# Tuning a nanobody against a DinB family protein

The target, a DinB family protein from Armatimonadota: MLETYLDLLEMDYFEIGEAFKGLSDENVWKRPADSLLSVGEIAGHICYWEASRLAGGGGNLDGHAATDTDACRVSSPLIDSRFAYFPNTLATSPSEEHLAMTASDVFRELMRVHTESVAAFRESNPDLDSRAAGWPEDVTHKEKLKYLIFHVAYHTGQIYTARHLLGEKTVDN

The starting binder, a nanobody: EVQLVESGGGLVQAGGSLRLSCVASGITISNDYMAWYRQPPGNERDWVATILGSYTKYADSVKGRFTVSRDNAKNTLYLQMNSLEPEDTATYYCWDAVYDIWGQGTLVTVSS

Backbone model:
Amino acid sequence: MLETYLDLLEMDYFEIGEAFKGLSDENVWKRPADSLLSVGEIAGHICYWEASRLAGGGGNLDGHAATDTDACRVSSPLIDSRFAYFPNTLATSPSEEHLAMTASDVFRELMRVHTESVAAFRESNPDLDSRAAGWPEDVTHKEKLKYLIFHVAYHTGQIYTARHLLGEKTVDN
Amino acid sequence: EVQLVESGGGLVQAGGSLRLSCVASGITISNDYMAWYRQPPGNERDWVATILGSYTKYADSVKGRFTVSRDNAKNTLYLQMNSLEPEDTATYYCWDAVYDIWGQGTLVTVSS
């Protein structure tokens, strides 16, 4: 059962690779509109919640509360609480360190954090039907995985849309 | 310390086959997003194929002729190239996205 969920997550990250093909450095941190996030900010949001769900200490699904990043077993400039919650991300700017990351840098960090977070989750090897400590009472490790698969997928769709709004052509979608 | 080494290139007649290898050392590649690229003489690198887990995708010019695969026991990425054409002549590179490293390349020459 774990391998089925991880295979679905791999499908999501394969599609992220497709969504990043041809992304320009000019556009990676460019918001297509004042009310929309850039590809880099969406990637940071994906990255933050990937690490938090697989390698972090906890989170709150209902409140979208920031996870304690000191408890996270994986580190990255993209694992940053400014990316955790859409309204806060819109009200905040990426740091100078973020803005220095090229499209290729952002993509590499996404793939590295994904690889390392899955490894951390396999190492902890939790019972999928057991409650995830630090999460709401009715959240199991299985439900964390199911939501993460769903979450990465729909944010990948937002990456495609942000690129199209900026006038970029994508390979497959 | 960390490196990718391609091999298996050479001279082959059109219609022939080659299998390229990319051996990793200093890292384990079993779960990495990886790709093959090629650089024709005097041209830029072109994407050939991508692999992550069981998922693969190919450039239109090689679909149905080339197959990317991975042998985790040998820590090796492969590119099986069938029905080779003169336009497949290039230096072939493997790339690991996680470490952003490239191999040195292996030259494939397809004669008519």

The site is a mostly helical surface where target Phe14, Phe107 and Met111 lie among charged residues, including Glu18, Lys21 and Arg108. Numbering is sequential along each chain; residues discussed between 32 and 100 are the binder's, and all others the target's.

All structures and binding effects here are computed, not measured. Each candidate applies swaps to the template, the best design so far.

## Candidate 1

Does swapping tyrosine 33 to phenylalanine and leucine 52 to phenylalanine strengthen binding? No, predicted binding is much weaker.

In the template, Tyr33 (CDR1) rests against target Gly17, Phe107 and Met111, and Leu52 (CDR2) against Glu10, Tyr13 and Phe14. The candidate has no reliable pose, so neither the missing hydroxyl nor the added ring can be singled out.

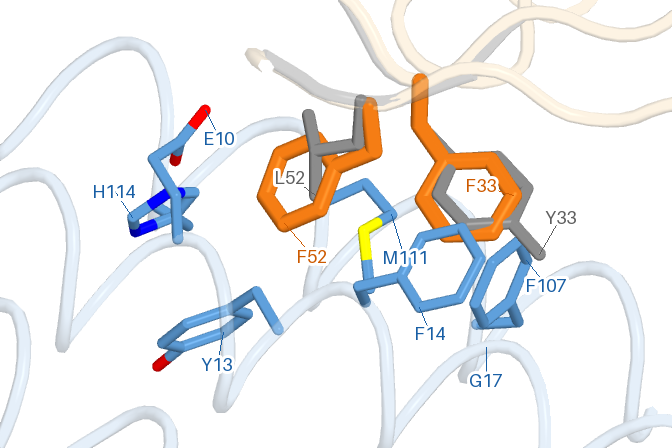
Phenylalanine swaps at 33 and 52 near target Phe14 and Phe107, with old side chains gray, new ones orange and target residues blue. These views use one predicted model apiece and draw its polar contacts as dashes; the description keeps to bonds found in a majority of the models.

## Candidate 2

Tighter or looser binding after leucine 52 to isoleucine, tyrosine 55 to phenylalanine and threonine 56 to lysine? Looser, by prediction.

These CDR2 swaps leave the pose uncertain. Tyr55 hydrogen-bonds to target Asp7, and losing its hydroxyl is one plausible cost.

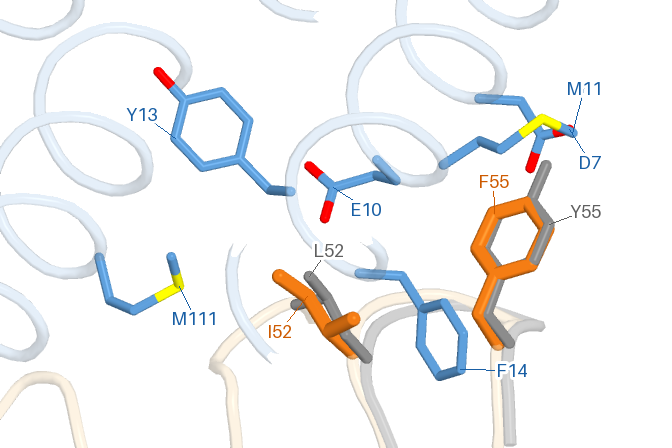
Leucine 52 to isoleucine and tyrosine 55 to phenylalanine, near target Asp7 and Phe14.

## Candidate 3

What is the expected outcome of methionine 34 to phenylalanine and alanine 97 to glutamine? Probably improved binding.

In CDR3, Ala97 only grazes the target, whereas the longer, polar Gln97 hydrogen-bonds to Lys21 and the Gly17 backbone while lying against Phe107. Binder Tyr33 gains backbone hydrogen bonds to Phe14 and Glu18, though some contacts disappear, including binder Lys57's salt bridge to Glu18. Position 34 makes no steady contact either way, but may contribute indirectly. Both swaps enter the template.

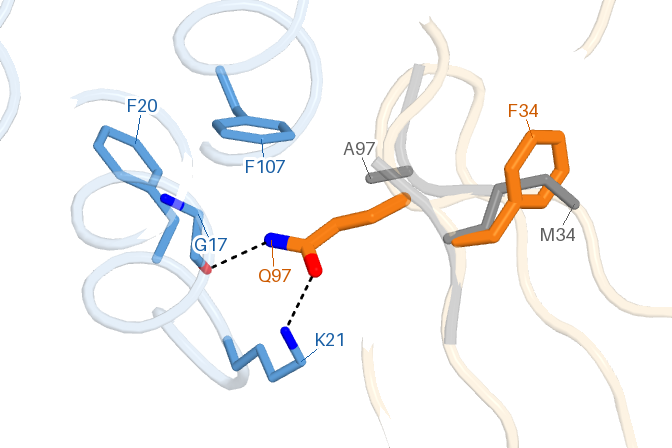
Alanine 97 to glutamine and methionine 34 to phenylalanine, with target Gly17, Lys21 and Phe107.

## Candidate 4

What do valine 98 to phenylalanine and tyrosine 99 to phenylalanine do to affinity? They sharply reduce predicted affinity.

Val98 nestles against target Arg108 and Met111, its backbone hydrogen-bonding to Arg108, while Tyr99 hardly reaches the target. No convincing pose emerges; a ring at 98 may be too bulky.

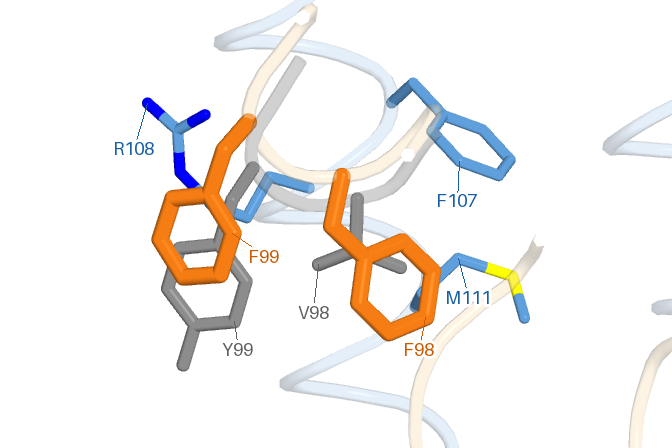
Phenylalanine swaps at 98 and 99, near target Arg108 and Met111.

## Candidate 5

What are aspartate 32 to phenylalanine, threonine 56 to lysine and glutamine 97 to alanine likely to do? Diminish predicted binding.

The pose shifts. Phe32 newly reaches target Thr115, and Lys56 merely brushes Phe14, as threonine does. Ala97 gives up glutamine's hydrogen bonds, and binder Tyr33 loses its backbone bonds too, suggesting that these polar contacts work together.

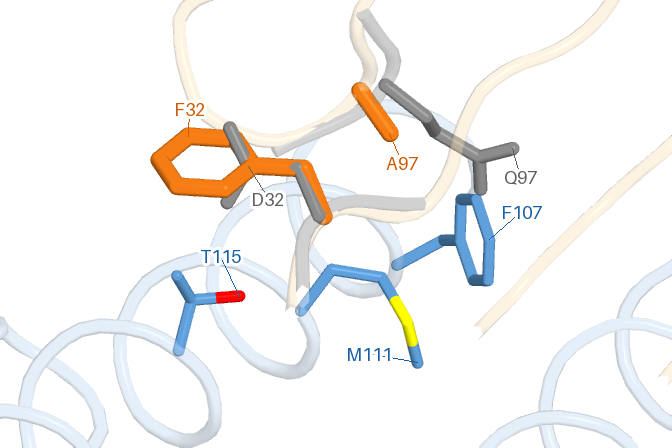
Glutamine 97 to alanine and aspartate 32 to phenylalanine, with target Phe107 and Thr115.

## Candidate 6

Does swapping leucine 52 to glutamate, tyrosine 99 to leucine and aspartate 100 to glycine strengthen binding? No, it is predicted to weaken greatly.

The pose is unresolved. Glutamate would put a negative charge against greasy target Phe14 and Met111 and beside acidic Glu10, a likely mismatch. Glycine also removes the side chain resting on Ser104.

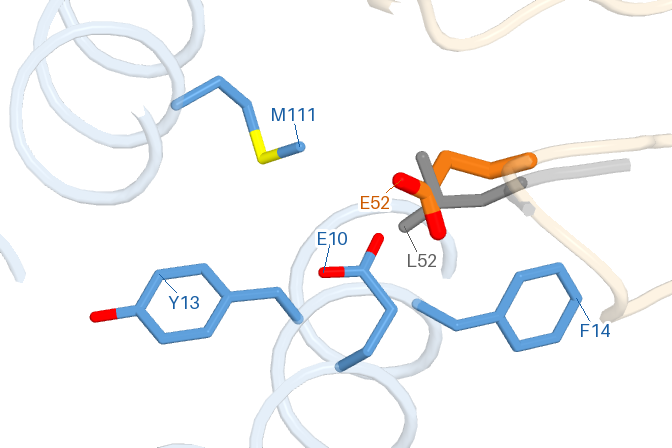
Leucine 52 to glutamate, near target Glu10, Phe14 and Met111.

## Candidate 7

Tighter or looser after glutamine 97 to leucine? Far looser, as modelled.

No dependable pose remains. Leucine is similar in size but lacks an amide, so this lone swap suggests that the hydrogen bonds to target Gly17 and Lys21 matter.

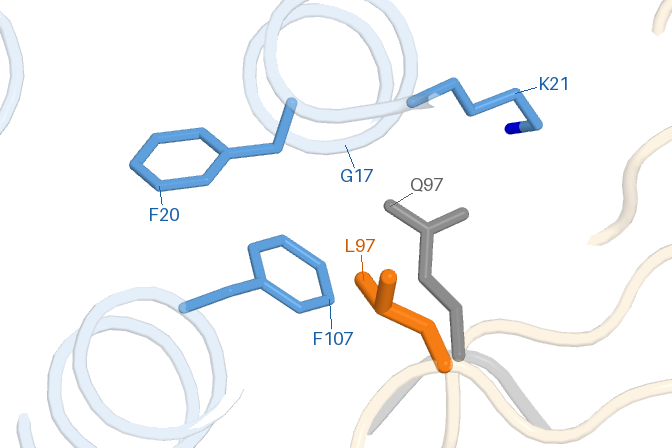
Glutamine 97 to leucine, near target Gly17, Lys21 and Phe107.

## Candidate 8

What is the expected outcome of aspartate 32 to methionine, leucine 52 to phenylalanine and tyrosine 99 to aspartate? Probably stronger binding.

Phe52 meets the same target residues as leucine: Glu10, Tyr13, Phe14 and Met111. Its ring may cover this partly aromatic patch better, but position 32 stays off the target and 99 still only skims Arg108, so the contacts leave the gain unexplained. Since Phe52 works here, suspicion in candidate 1 moves toward Phe33. All three swaps join the template.

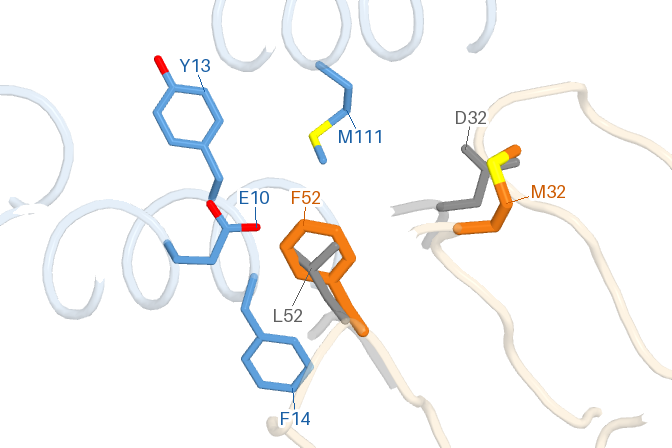
Leucine 52 to phenylalanine and aspartate 32 to methionine, with target Tyr13, Phe14 and Met111.

## Candidate 9

What do tyrosine 55 to valine, threonine 56 to tyrosine and lysine 57 to asparagine do to affinity? They lower it steeply in the prediction.

Val55 keeps only target Phe14, losing Asp7, Glu10 and Met11. Neutral Asn57 trades salt bridges with Glu15 and Asp172 for a hydrogen bond to Asp172. Tyr56 remains peripheral. Lost reach and lost charge probably both hurt.

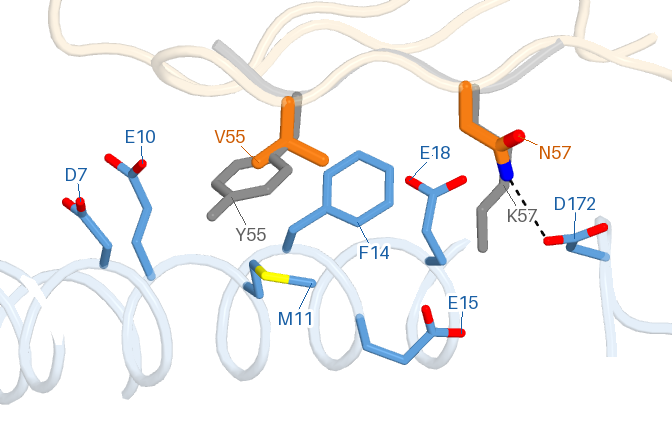
Lysine 57 to asparagine and tyrosine 55 to valine, near target Asp7, Glu15 and Asp172.

## Candidate 10

What is lysine 57 to arginine likely to do? Enhance predicted binding.

Arg57 keeps the salt bridges to target Glu15 and Asp172 and the contact with Phe14, but no longer leans on Glu18. No new partner explains the gain; its broad, flat charged group may engage the acids better. Arg57 joins the template.

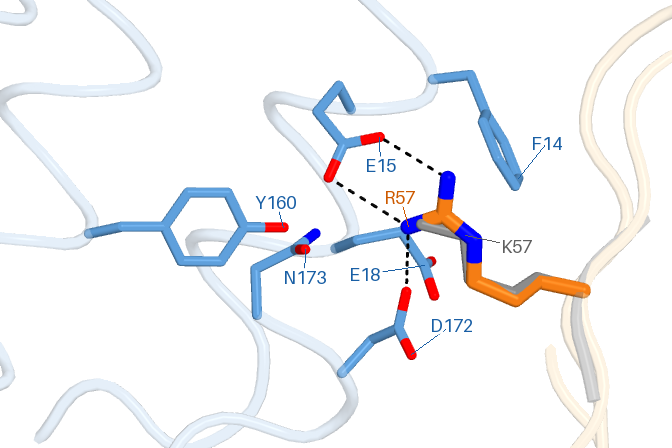
Lysine 57 to arginine, with target Phe14, Glu15 and Asp172.

## Candidate 11

Does swapping threonine 56 to alanine and aspartate 100 to glutamate strengthen binding? No, computed binding gets much weaker.

Both positions keep their contacts, with target Phe14 and Ser104 respectively. Elsewhere, binder Thr50 loses Glu18 and framework Trp47 loses Lys21, though Arg57 gains a salt bridge to Glu18. The damage seems indirect.

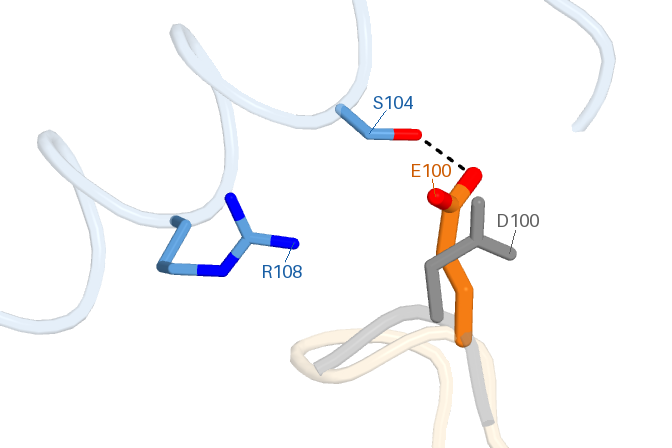
Aspartate 100 to glutamate, near target Ser104 and Arg108.

## Candidate 12

Tighter or looser after glutamine 97 to tyrosine and aspartate 100 to asparagine? Much looser, by prediction.

The binder cannot be placed reliably. Tyrosine's rigid ring probably cannot reproduce glutamine's bonds to target Gly17 and Lys21, and Asn100 also removes a charge beside Ser104.

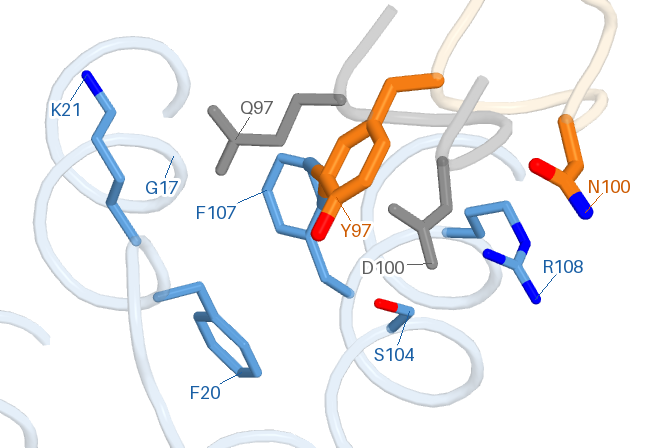
Glutamine 97 to tyrosine and aspartate 100 to asparagine, near target Lys21 and Ser104.

## Candidate 13

What is the expected outcome of tyrosine 33 to valine, threonine 50 to asparagine and threonine 56 to aspartate? Probably greatly diminished binding.

In the template, Tyr33 and Thr50 (CDR2) both hydrogen-bond to target Glu18, and Thr50 also to Lys21. The swaps plausibly dismantle this network, although no trustworthy pose shows how.

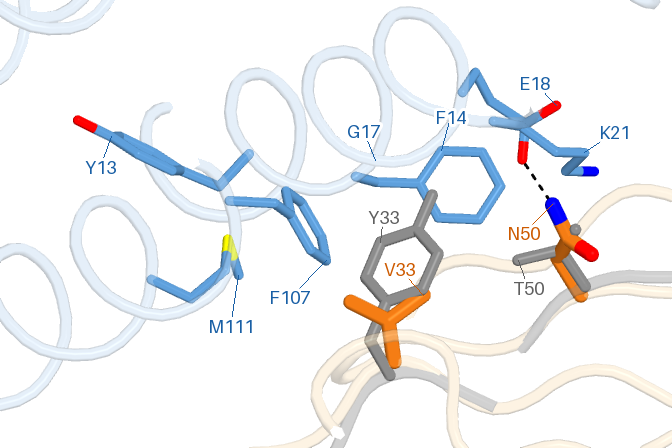
Tyrosine 33 to valine and threonine 50 to asparagine, near target Phe14, Glu18 and Lys21.

## Candidate 14

What do glutamine 97 to tryptophan and aspartate 99 to tyrosine do to affinity? They cut predicted affinity severely.

The pose is unsettled. Earlier templates tolerate Tyr99, so the likelier cause is bulky tryptophan replacing the amide by target Gly17 and Lys21.

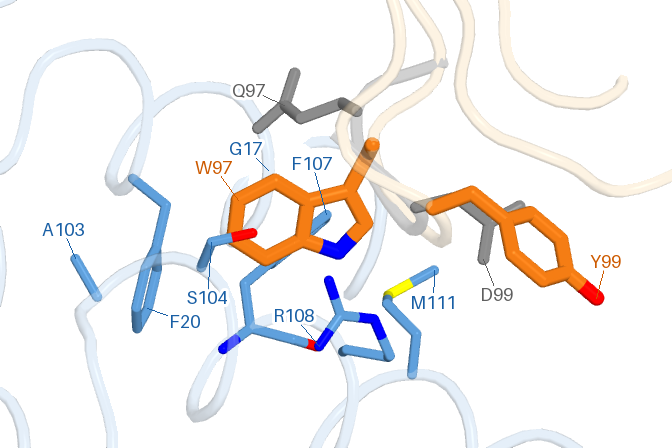
Glutamine 97 to tryptophan and aspartate 99 to tyrosine, near target Gly17, Phe107 and Arg108.

## Candidate 15

What are glutamine 97 to alanine and valine 98 to phenylalanine likely to do? Greatly diminish predicted binding.

Alanine forfeits the bonds to target Gly17 and Lys21, yet candidate 5 still finds a pose with it. This candidate finds no credible one, again suggesting that Phe98 crowds Arg108 and Met111.

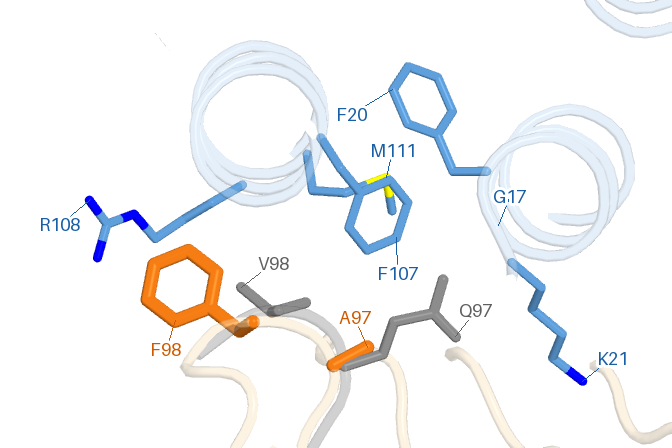
Valine 98 to phenylalanine and glutamine 97 to alanine, near target Lys21, Arg108 and Met111.

## Candidate 16

Does swapping tyrosine 33 to methionine, arginine 57 to lysine and aspartate 99 to glutamate strengthen binding? No, predicted binding weakens.

Met33 still lies against target Phe14, Gly17 and Phe107 but loses tyrosine's hydrogen bonds. Lys57 keeps its salt bridges while undoing an earlier gain. Glu99's new salt bridge to Arg108 apparently cannot compensate.

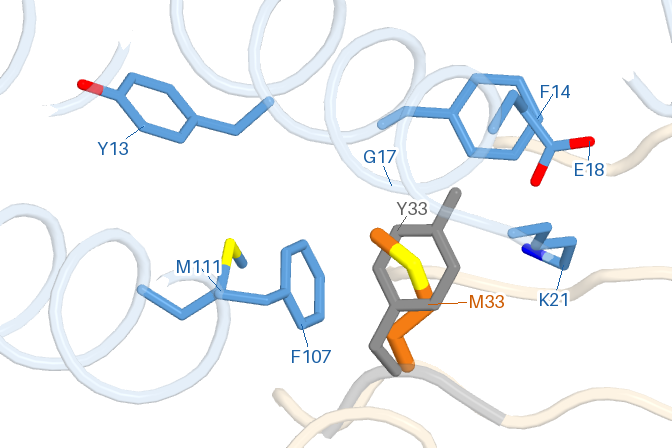
Tyrosine 33 to methionine, with target Phe14, Glu18 and Phe107.

## Candidate 17

Tighter or looser after tyrosine 33 to arginine? Far looser, as computed.

Arg33 keeps the packing, bonds to the target backbone at Tyr13 and Phe14, and forms a salt bridge with Glu18; binder Asp99 gains one with Arg108. However, Arg33 sits close to positive Lys21. Repulsion and the lost ring may outweigh these gains.

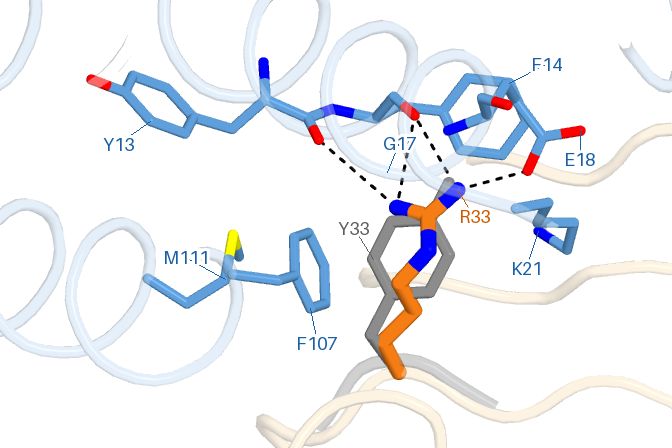
Tyrosine 33 to arginine, with target Phe14, Glu18 and Lys21.

## Candidate 18

What is the expected outcome of glutamine 97 to leucine on this template? Probably much weaker binding.

As in candidate 7, no clear pose forms. Improvements elsewhere do not seem to replace the bonds to target Gly17 and Lys21.

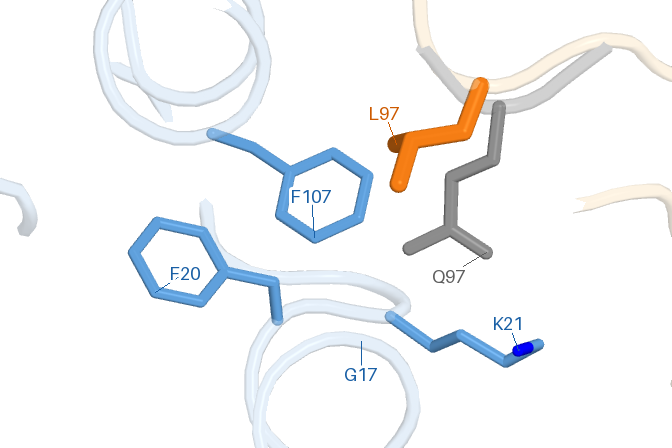
Glutamine 97 to leucine, beside target Gly17, Phe20 and Lys21.

## What the target wants

Candidate 10 is the best overall, with a confidently modelled interface and far better predicted binding than the start. It carries Met32, Phe34, Phe52, Arg57, Gln97 and Asp99.

Its sequence: EVQLVESGGGLVQAGGSLRLSCVASGITISNMYFAWYRQPPGNERDWVATIFGSYTRYADSVKGRFTVSRDNAKNTLYLQMNSLEPEDTATYYCWDQVDDIWGQGTLVTVSS

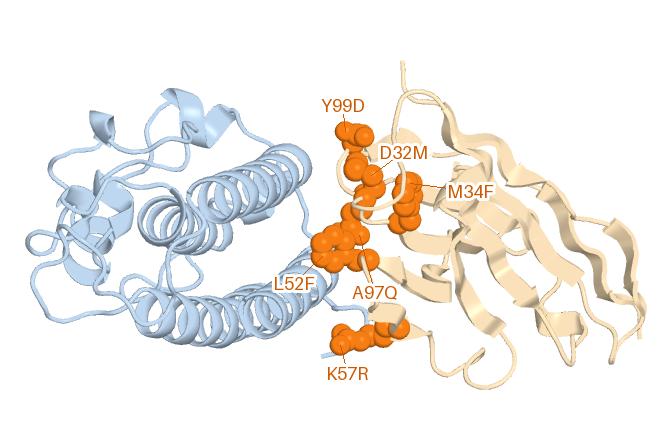
The final complex, target pale blue and binder pale orange, with side chains changed from the start as orange spheres.

The predictions favor side chains that both pack and hydrogen-bond: Tyr33 by target Phe14 and Glu18, Tyr55 reaching Asp7, and Gln97 bridging Gly17 and Lys21. Binder Thr50 and Trp47 support the patch around Lys21. They also favor a hydrophobic residue at 52, compact valine at 98, and a positive charge at 57, preferably arginine, facing Glu15 and Asp172.

They disfavor replacing Tyr33 or Gln97 and, less certainly because those swaps come in groups, an acid at 52, a ring at 98, or changes to Tyr55 and Asp100. Extra salt bridges do not appear to repay the loss of a well-fitted polar contact.